The target is a short-chain alcohol dehydrogenase.

Target sequence: MSTILISGANRGIGLELARQFAADGWRVLGTARDPSTASELASISGAEVFTLDVTQRSSIEALCADLDGVPIDALIANAGIAVNLEAKPAEVTQADFLKVVETNTFAPLALAAALKPNLLAGKLRIATAMSSLMSSIGANDWGTQYTYRASKTGLNAVWSALAREWKADGIICTLLRPGLVATRMTNFNGIAVETSVAGMKKVVSGLTIADSGRIIGYDGTDVPW

Starting binder: SEERRERLIENFELHADHFRRQIARNPGDAEVQRSSRLQLEQAQNVIQLLREAGADNVDLEEF

The predicted pose of the binder on its target:
């Protein structure tokens, strides 16, 4: 029996991750910023709901206290935001930029660092974070989405450093790319979200230390830096 | 808003064009062909959802 923690598990990709890992017999520790939005997560057999705002250190500390001594085999730092994806360069605000970088770059690192004792107590020692094709400088031949790109490229840099420093602990630090996933906000469950999650679950379940420091897409392919 | 929706559609058309270029420039690479065609299809689905539902009704999770 393996245990996985998934941040931002109350909707979208995170919720589908929780569903599919639970269906595979994993103990799922799913987080939500607001528990009142987590009724679907709470209904999953084998899933437990925790409150977490990844941007608040006190919230991370409270989670760690709740999980003190709990072995965790895998982390998916999935919680993230995208703000004003359509903005042209002159329209990008400092406030949006800082908020997106805090949530998408800093918070995954802070969460992983706080849960390192739980990962060391686990058997698989897998630490993953949700990245994007938009994070890749090498693949970028079309531009757009300045704040989001910066935040995910920053995440890649941070996770790459983590992979090297945590290798001695046997912790596998891998970035995931979910592919382009969109749903209607009103009662739409697209096949793309299920396909993306199935692919990412296969990637996570098969990770070894040789995969530490990689960016791996839901389709099993490497993402250029 | 309609302007936000149109800008997002334009951005995802550029994203789709990235994959069209990958397909065109790598005719003998089966893995690039398969991966790029799947991703092109996903970009086209996003564009269609934006046209049908409007920007406020589409949740763009990751890409």
């Amino acid at each position: 029996m393996s245990t996985i923690l998934i941040s931002g598990a109350n909707r979208g990709i995170g919720l589908e991750l929780a569903r599919q890992f639970a269906a595979d017999g994993w103990r799922v520790l799913g987080t939500a910023r607001d528990p009142s939005t987590a009724s679907e997560l709470a209904s999953i057999s084998g899933a437990e709901v925790f409150t977490l705002d990844v941007t608040q250190r006190s919230s991370i500390e409270a989670l760690c206290a709740d999980l003190d001594g709990v072995p965790i085999d895998a982390l998916i730092a999935n919680a993230g935001i995208a703000v004003n994806l359509e903005a042209k360069p002159a329209e990008v605000t400092q406030a949006d930029f800082l908020k997106v970088v805090e949530t998408n770059t800093f918070a995954p690192l802070a969460l992983a660092a706080a849960l390192k004792p739980n990962l060391l107590a686990g058997k698989l020692r897998i630490a993953t974070a949700m990245s994007s094709l938009m994070s890749s400088i090498g693949a970028n031949d079309w531009g757009t989405q300045y704040t989001y790109r910066a935040s995910k490229t920053g995440l890649n840099a941070v996770w790459s450093a983590l992979a090297r420093e945590w290798k001695a602990d046997g912790i596998i630090c891998t970035l995931l790319r979910p592919g382009l996933v969109a749903t209607r906000m009103t009662n739409f469950n697209g096949i793309a979200v299920e396909t993306s999650v199935a692919g990412m679950k296969k990637v996570v379940s098969g990770l070894t230390i040789a995969d530490s420091g990689r960016i791996i897409g839901y389709d099993g392919t490497d993402v250029p830096w | 808003s309609e302007e936000r929706r149109e800008r997002l559609i334009e951005n995802f058309e550029l994203h789709a064009d990235h994959f069209r270029r990958q397909i065109a420039r790598n005719p003998g690479d089966a893995e690039v062909q398969r991966s790029s065609r799947l991703q092109l299809e996903q970009a086209q689905n996003v564009i269609q959802l934006l046209r049908e539902a409007g920007a406020d009704n589409v949740d763009l999770e990751e890409f």

All structures and binding effects described here are computed predictions, not measurements.

## F12->Y and R21->H

With F12->Y and R21->H, both in the binder's first helix, the modelled interface deteriorates. Y12 keeps the contact with target L180 and adds a hydrogen bond to Q145, but H21 hardly reaches target D141, which arginine held by a salt bridge and a backbone hydrogen bond. That loss is a plausible cause, though the substitutions are not separated. The starting design remains the template.

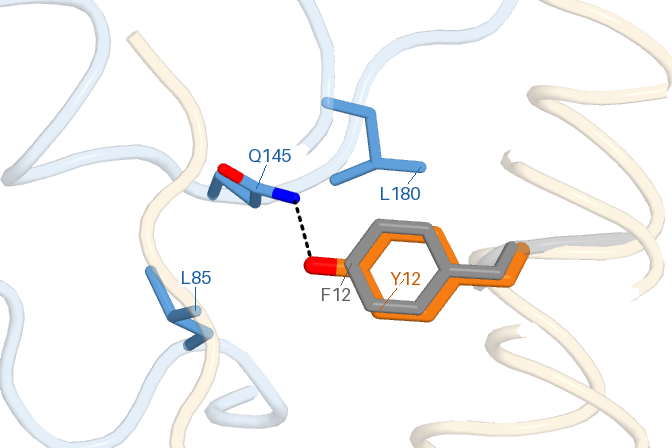
F12->Y, with the old side chain gray, the new one orange, and target L85, Q145 and L180 blue. Throughout, dashed lines are the polar contacts of just the one model drawn; a bond that most other predictions lack is treated as absent in the text.

## F63->I

F63->I, at the end of the binder's C-terminal tail, leaves the modelled interface about the same. Isoleucine sits against the same target residues, L85, M134, Q145, Y148 and L180, although a backbone hydrogen bond to L133 goes. An aromatic ring seems unnecessary here. The template keeps F63.

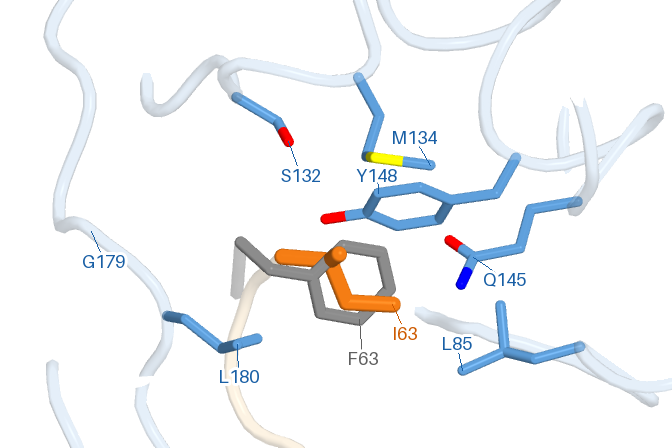
F63->I among target L85, M134, Q145, Y148 and L180.

## R7->H and F63->W

This variant combines R7->H in the first helix with F63->W, and the modelled interface deteriorates. H7 touches target E86 and K88 but lacks arginine's salt bridge to E91, while W63 keeps phenylalanine's packing partners and loses the backbone bond to target L133. Either the missing charge or the bulkier ring could be responsible, and neither substitution is kept.

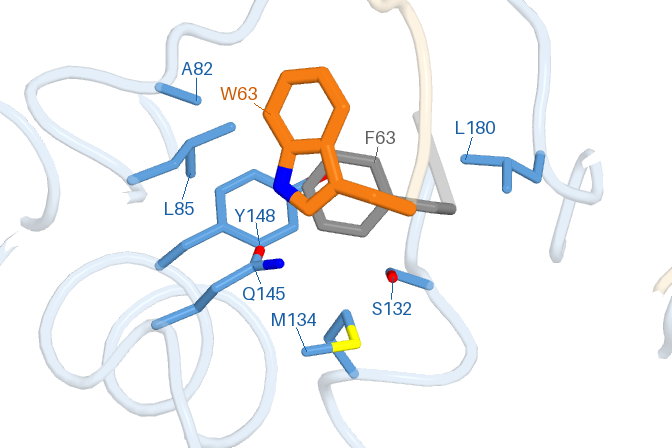
F63->W with target L85, M134, Y148 and L180.

## N57->E and E61->T

The tail takes N57->E and E61->T, and the modelled interface improves. Position 57 bonds to target M185 backbone to backbone, as before. T61 only grazes target R11 and Y148, giving up glutamate's salt bridge to R11 and its contacts with G12, I13 and V181. Elsewhere, binder H15 gains target L180 and binder L60 gains target L85. The local losses do not explain the result; perhaps the tail settles better around a shorter residue. Both substitutions enter the template.

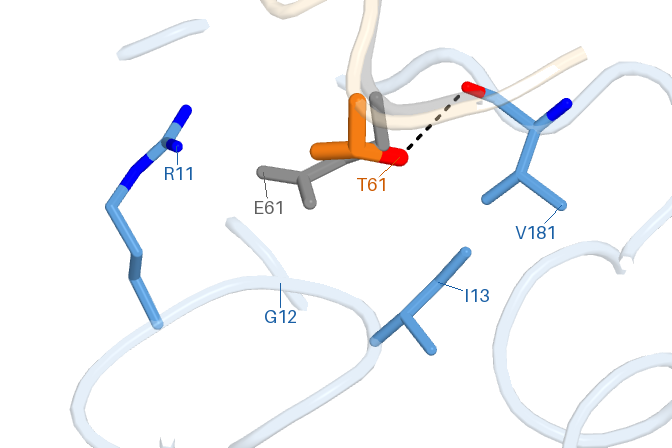
E61->T beside target R11, G12, I13 and V181.

## A43->Q and E62->I

With A43->Q in the second helix and E62->I in the tail, the modelled interface deteriorates sharply. Position 43 scarcely meets the target in either form, and I62 keeps target I13 while adding V181, so the immediate contacts offer little explanation. The binder's first helix loses contacts with target K88, L85 and L180, which may signal a wider shift. The template is unchanged.

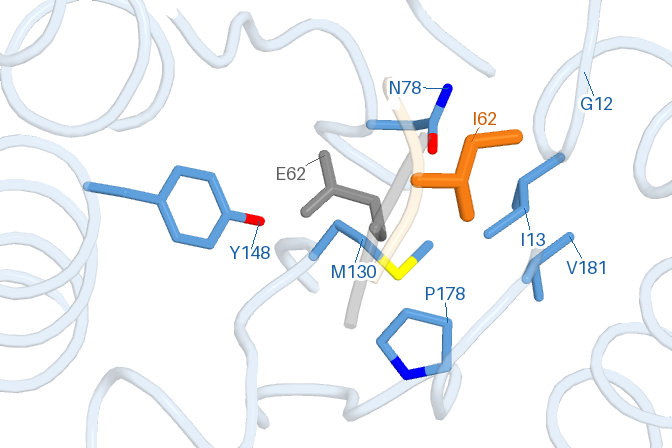
E62->I with target I13, N78, M130 and V181.

## H15->Q and Q42->E

H15->Q and Q42->E, one in each helix, make little difference to the modelled interface. Q15 stays against target W142 but leaves L180. E42 gains a salt bridge to target R177 and keeps the hydrogen bond to Y218, while binder R25 loses its bridge to target D141. Gains and losses may cancel, and neither substitution is carried forward.

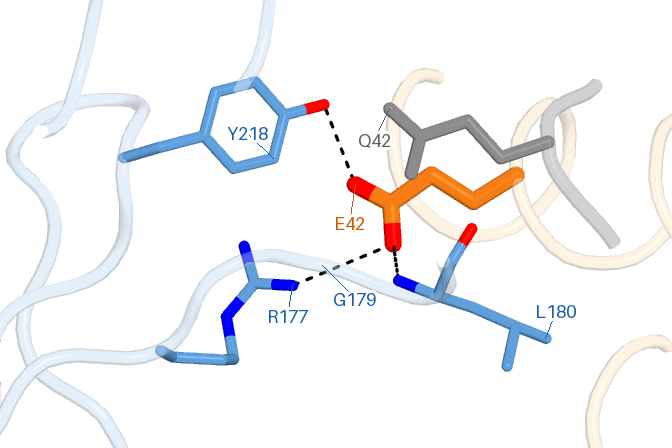
Q42->E near target R177, G179, L180 and Y218.

## Q39->D and A53->F

When the second helix receives Q39->D and A53->F, the modelled interface improves. D39 turns a hydrogen bond with target R177 into a salt bridge, despite the like charge of target D219 nearby. F53 lies against target R184, which alanine hardly reached. Charge pairing and added packing could each contribute, and both substitutions join the template.

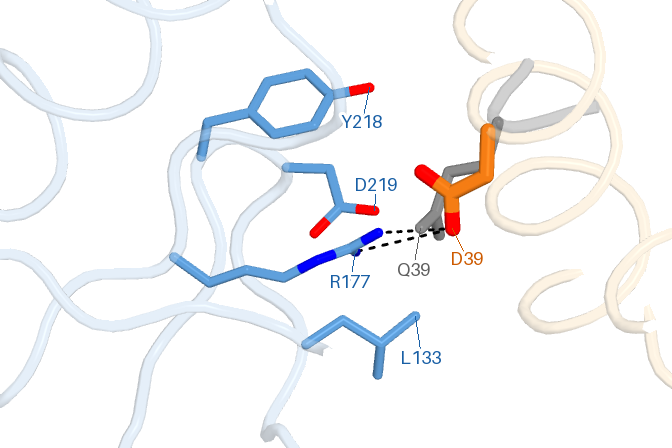
Q39->D with target L133, R177, Y218 and D219.

## F12->Y

On its own, F12->Y leaves the modelled interface essentially unchanged. Phenylalanine rests on target L180, whereas tyrosine only brushes L85, Q145 and L180. This points to R21->H as the costly half of the earlier pair, although the template has changed since. F12 stays.

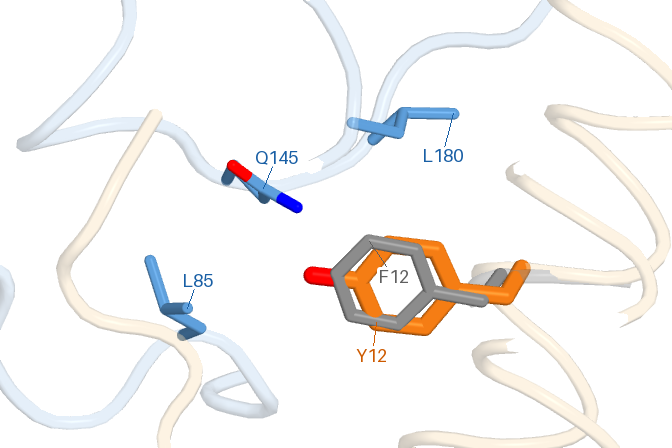
F12->Y beside target L85, Q145 and L180.

## F19->W and R34->Y

F19->W in the first helix comes with R34->Y in the second, and the modelled interface deteriorates. W19 keeps target L133 but loses L180. Y34 finds no stable partner where arginine lightly touched target D219 and T221, and binder S35 loses its hydrogen bond to D219. The indole may fit poorly on the two leucines, but either substitution could be at fault. Both are dropped.

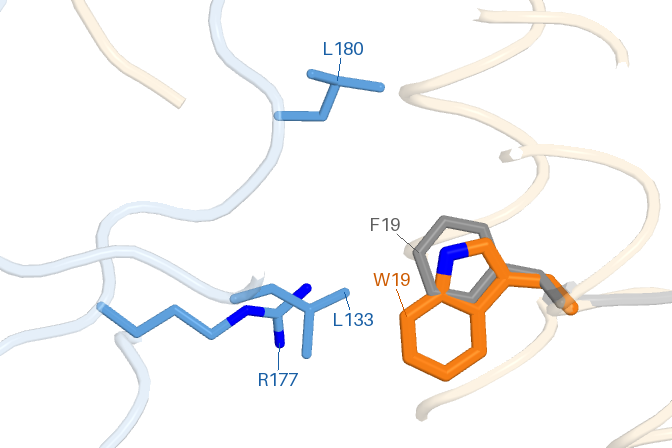
F19->W with target L133, R177 and L180.

## H18->F

After H18->F in the first helix, the modelled interface holds steady. Both rings lie against target A139 and W142; phenylalanine exchanges the hydrogen bond to D141 for a nonpolar contact with L133. The trade appears even, and the template retains H18.

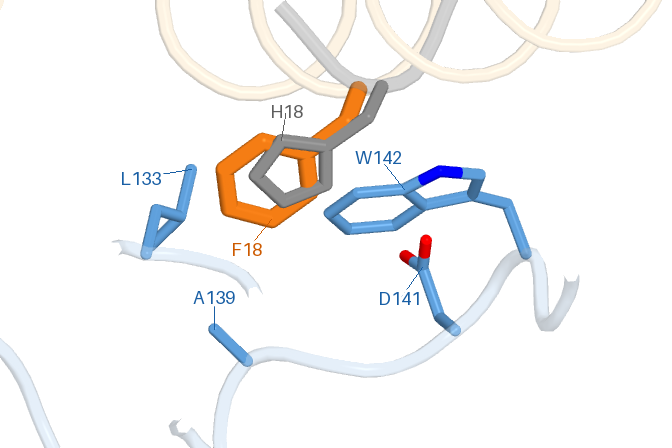
H18->F among target L133, A139, D141 and W142.

## E62->H

With the single tail substitution E62->H, the modelled interface improves. In the template, glutamate contacts only target I13. Histidine keeps that contact, reaches target M130, hydrogen-bonds to N78 and pairs its backbone with that of V181. The site seems to suit a ring that can both pack and hydrogen-bond. This variant becomes the template.

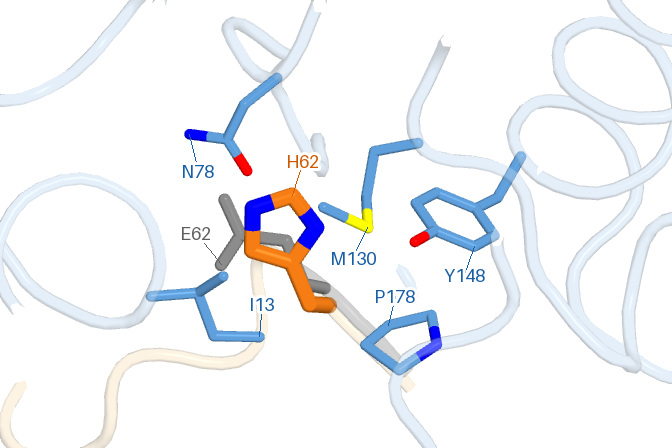
E62->H with target I13, N78 and M130.

## E57->N and F63->I

Together, E57->N and F63->I leave the modelled interface much as it was. Position 57 keeps its backbone bond to target M185, and I63 holds target L85, M134 and Y148 while losing Q145 and L180. The apparent indifference at 57 suggests that E61->T mattered more in the earlier pair, though it is never tested alone. The template stands.

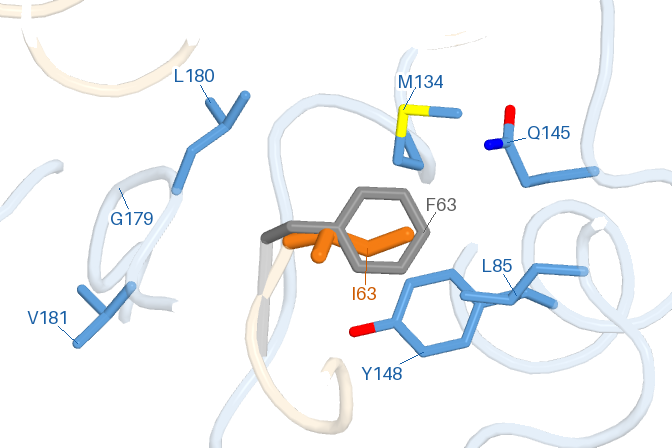
F63->I near target L85, M134, Q145, Y148 and L180.

## Q42->F

Q42->F in the second helix produces no clear change in the modelled interface. Glutamine's hydrogen bonds to target Y218 and the L180 backbone give way to ring packing against L180, A192, T195 and Y218. Nonpolar contact apparently compensates for the polar bonds. Q42 is retained.

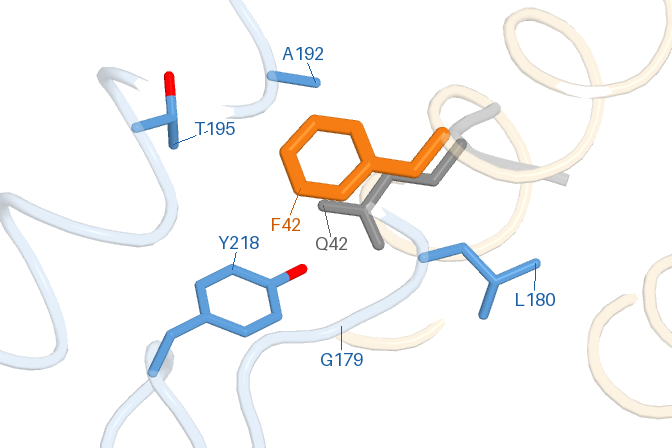
Q42->F with target L180, A192, T195 and Y218.

## D56->Y and H62->W

The tail substitutions D56->Y and H62->W leave the modelled interface level with the template. Position 56 only skims target M185 either way. W62 preserves the hydrogen bonds to target N78 and V181, and trades M130 for R11, G12 and P178. This fits a preference for a hydrogen-bonding ring, with no evident reward for extra size. Neither is adopted.

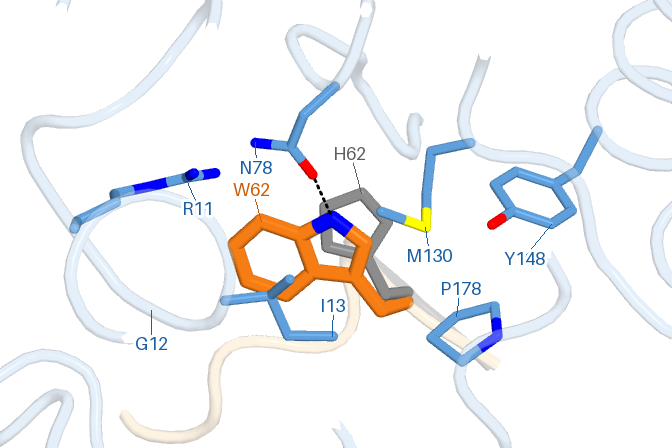
H62->W among target R11, I13, N78, M130 and P178.

## H15->M and Q42->E

When H15->M accompanies Q42->E, the modelled interface deteriorates. M15 adds target M134 to histidine's partners, W142 and L180, while E42 repeats glutamine's contacts, this time without bridging to target R177. Binder F12 and H18 lose target L180 and A139, respectively. Since Q42->E was tolerated alongside Q15, methionine may be disturbing its neighbours, but an unpaired charge at 42 could also cost something. The template keeps H15 and Q42.

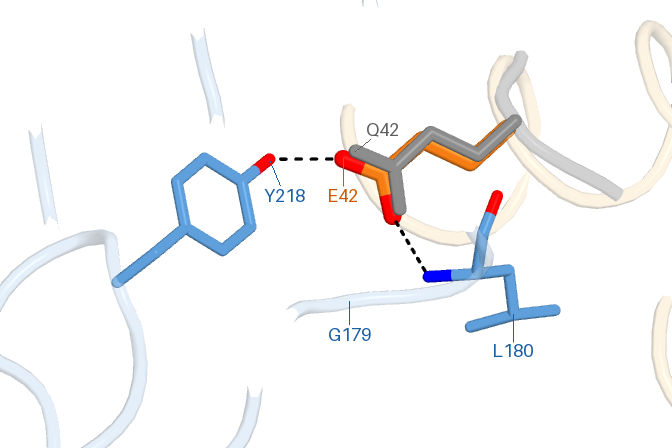
Q42->E beside target G179, L180 and Y218.

## L38->F and L60->E

This variant pairs L38->F in the second helix with L60->E in the tail, and the modelled interface deteriorates. F38 reaches target A192, T195 and Y218, where leucine made only slight contact with Y218, but binder Q42 loses its hydrogen bonds. E60 leaves target L85 for a salt bridge with R11. Crowding near Q42 or the lost hydrophobic contact could explain the result. Neither is kept.

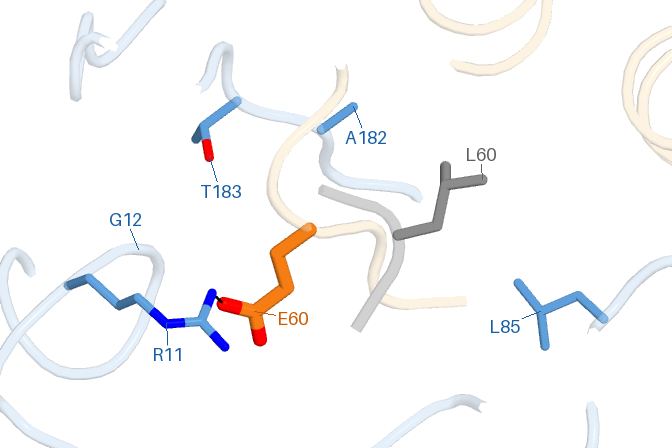
L60->E with target R11, L85 and A182.

## What the target wants

The best design carries Q39->D, A53->F, N57->E, E61->T and E62->H. Its modelled interface is confidently predicted and greatly improved over the start.

Final binder: SEERRERLIENFELHADHFRRQIARNPGDAEVQRSSRLDLEQAQNVIQLLREFGADEVDLTHF

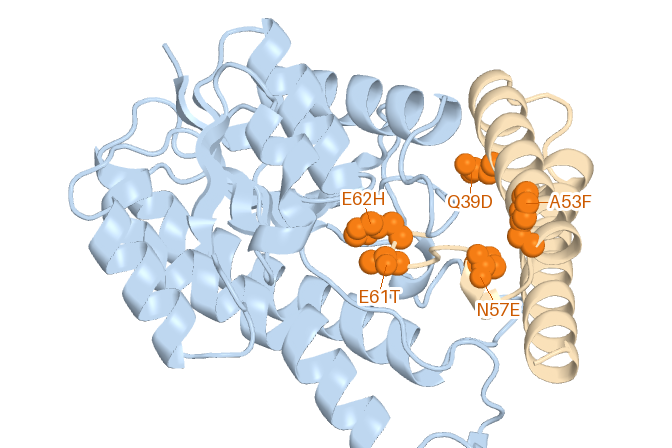
The final complex, with the target pale blue, the binder pale orange and side chains that differ from the start as orange spheres.

The predictions favor a binder that engages through both helices and its tail. On the first helix, R4, R7, R21 and R25 meet the target's acidic E86, E91 and D141, while L8, F12, L14 and F19 cover target L85, L180, W142 and L133. On the second, the favored combination is an acid at 39 facing target R177 and an aromatic ring at 53 against target R184. Binder positions 18 and 42 accept either their polar residues or phenylalanine.

The tail makes backbone bonds to target V181, T183 and M185, and its D59 pairs with target R11. Here the predictions favor leucine at 60, probably a small residue such as threonine at 61, and phenylalanine or isoleucine at 63. The clearest preference is for a hydrogen-bonding ring at 62, beside target N78.

What to avoid is less certain, because every deterioration comes from paired substitutions. The predictions most strongly disfavor glutamine at 43 with isoleucine at 62. They also count against variants that replace R7 or R21 with histidine, put methionine at 15, enlarge 19, 38 or 63, or place an acid at 60.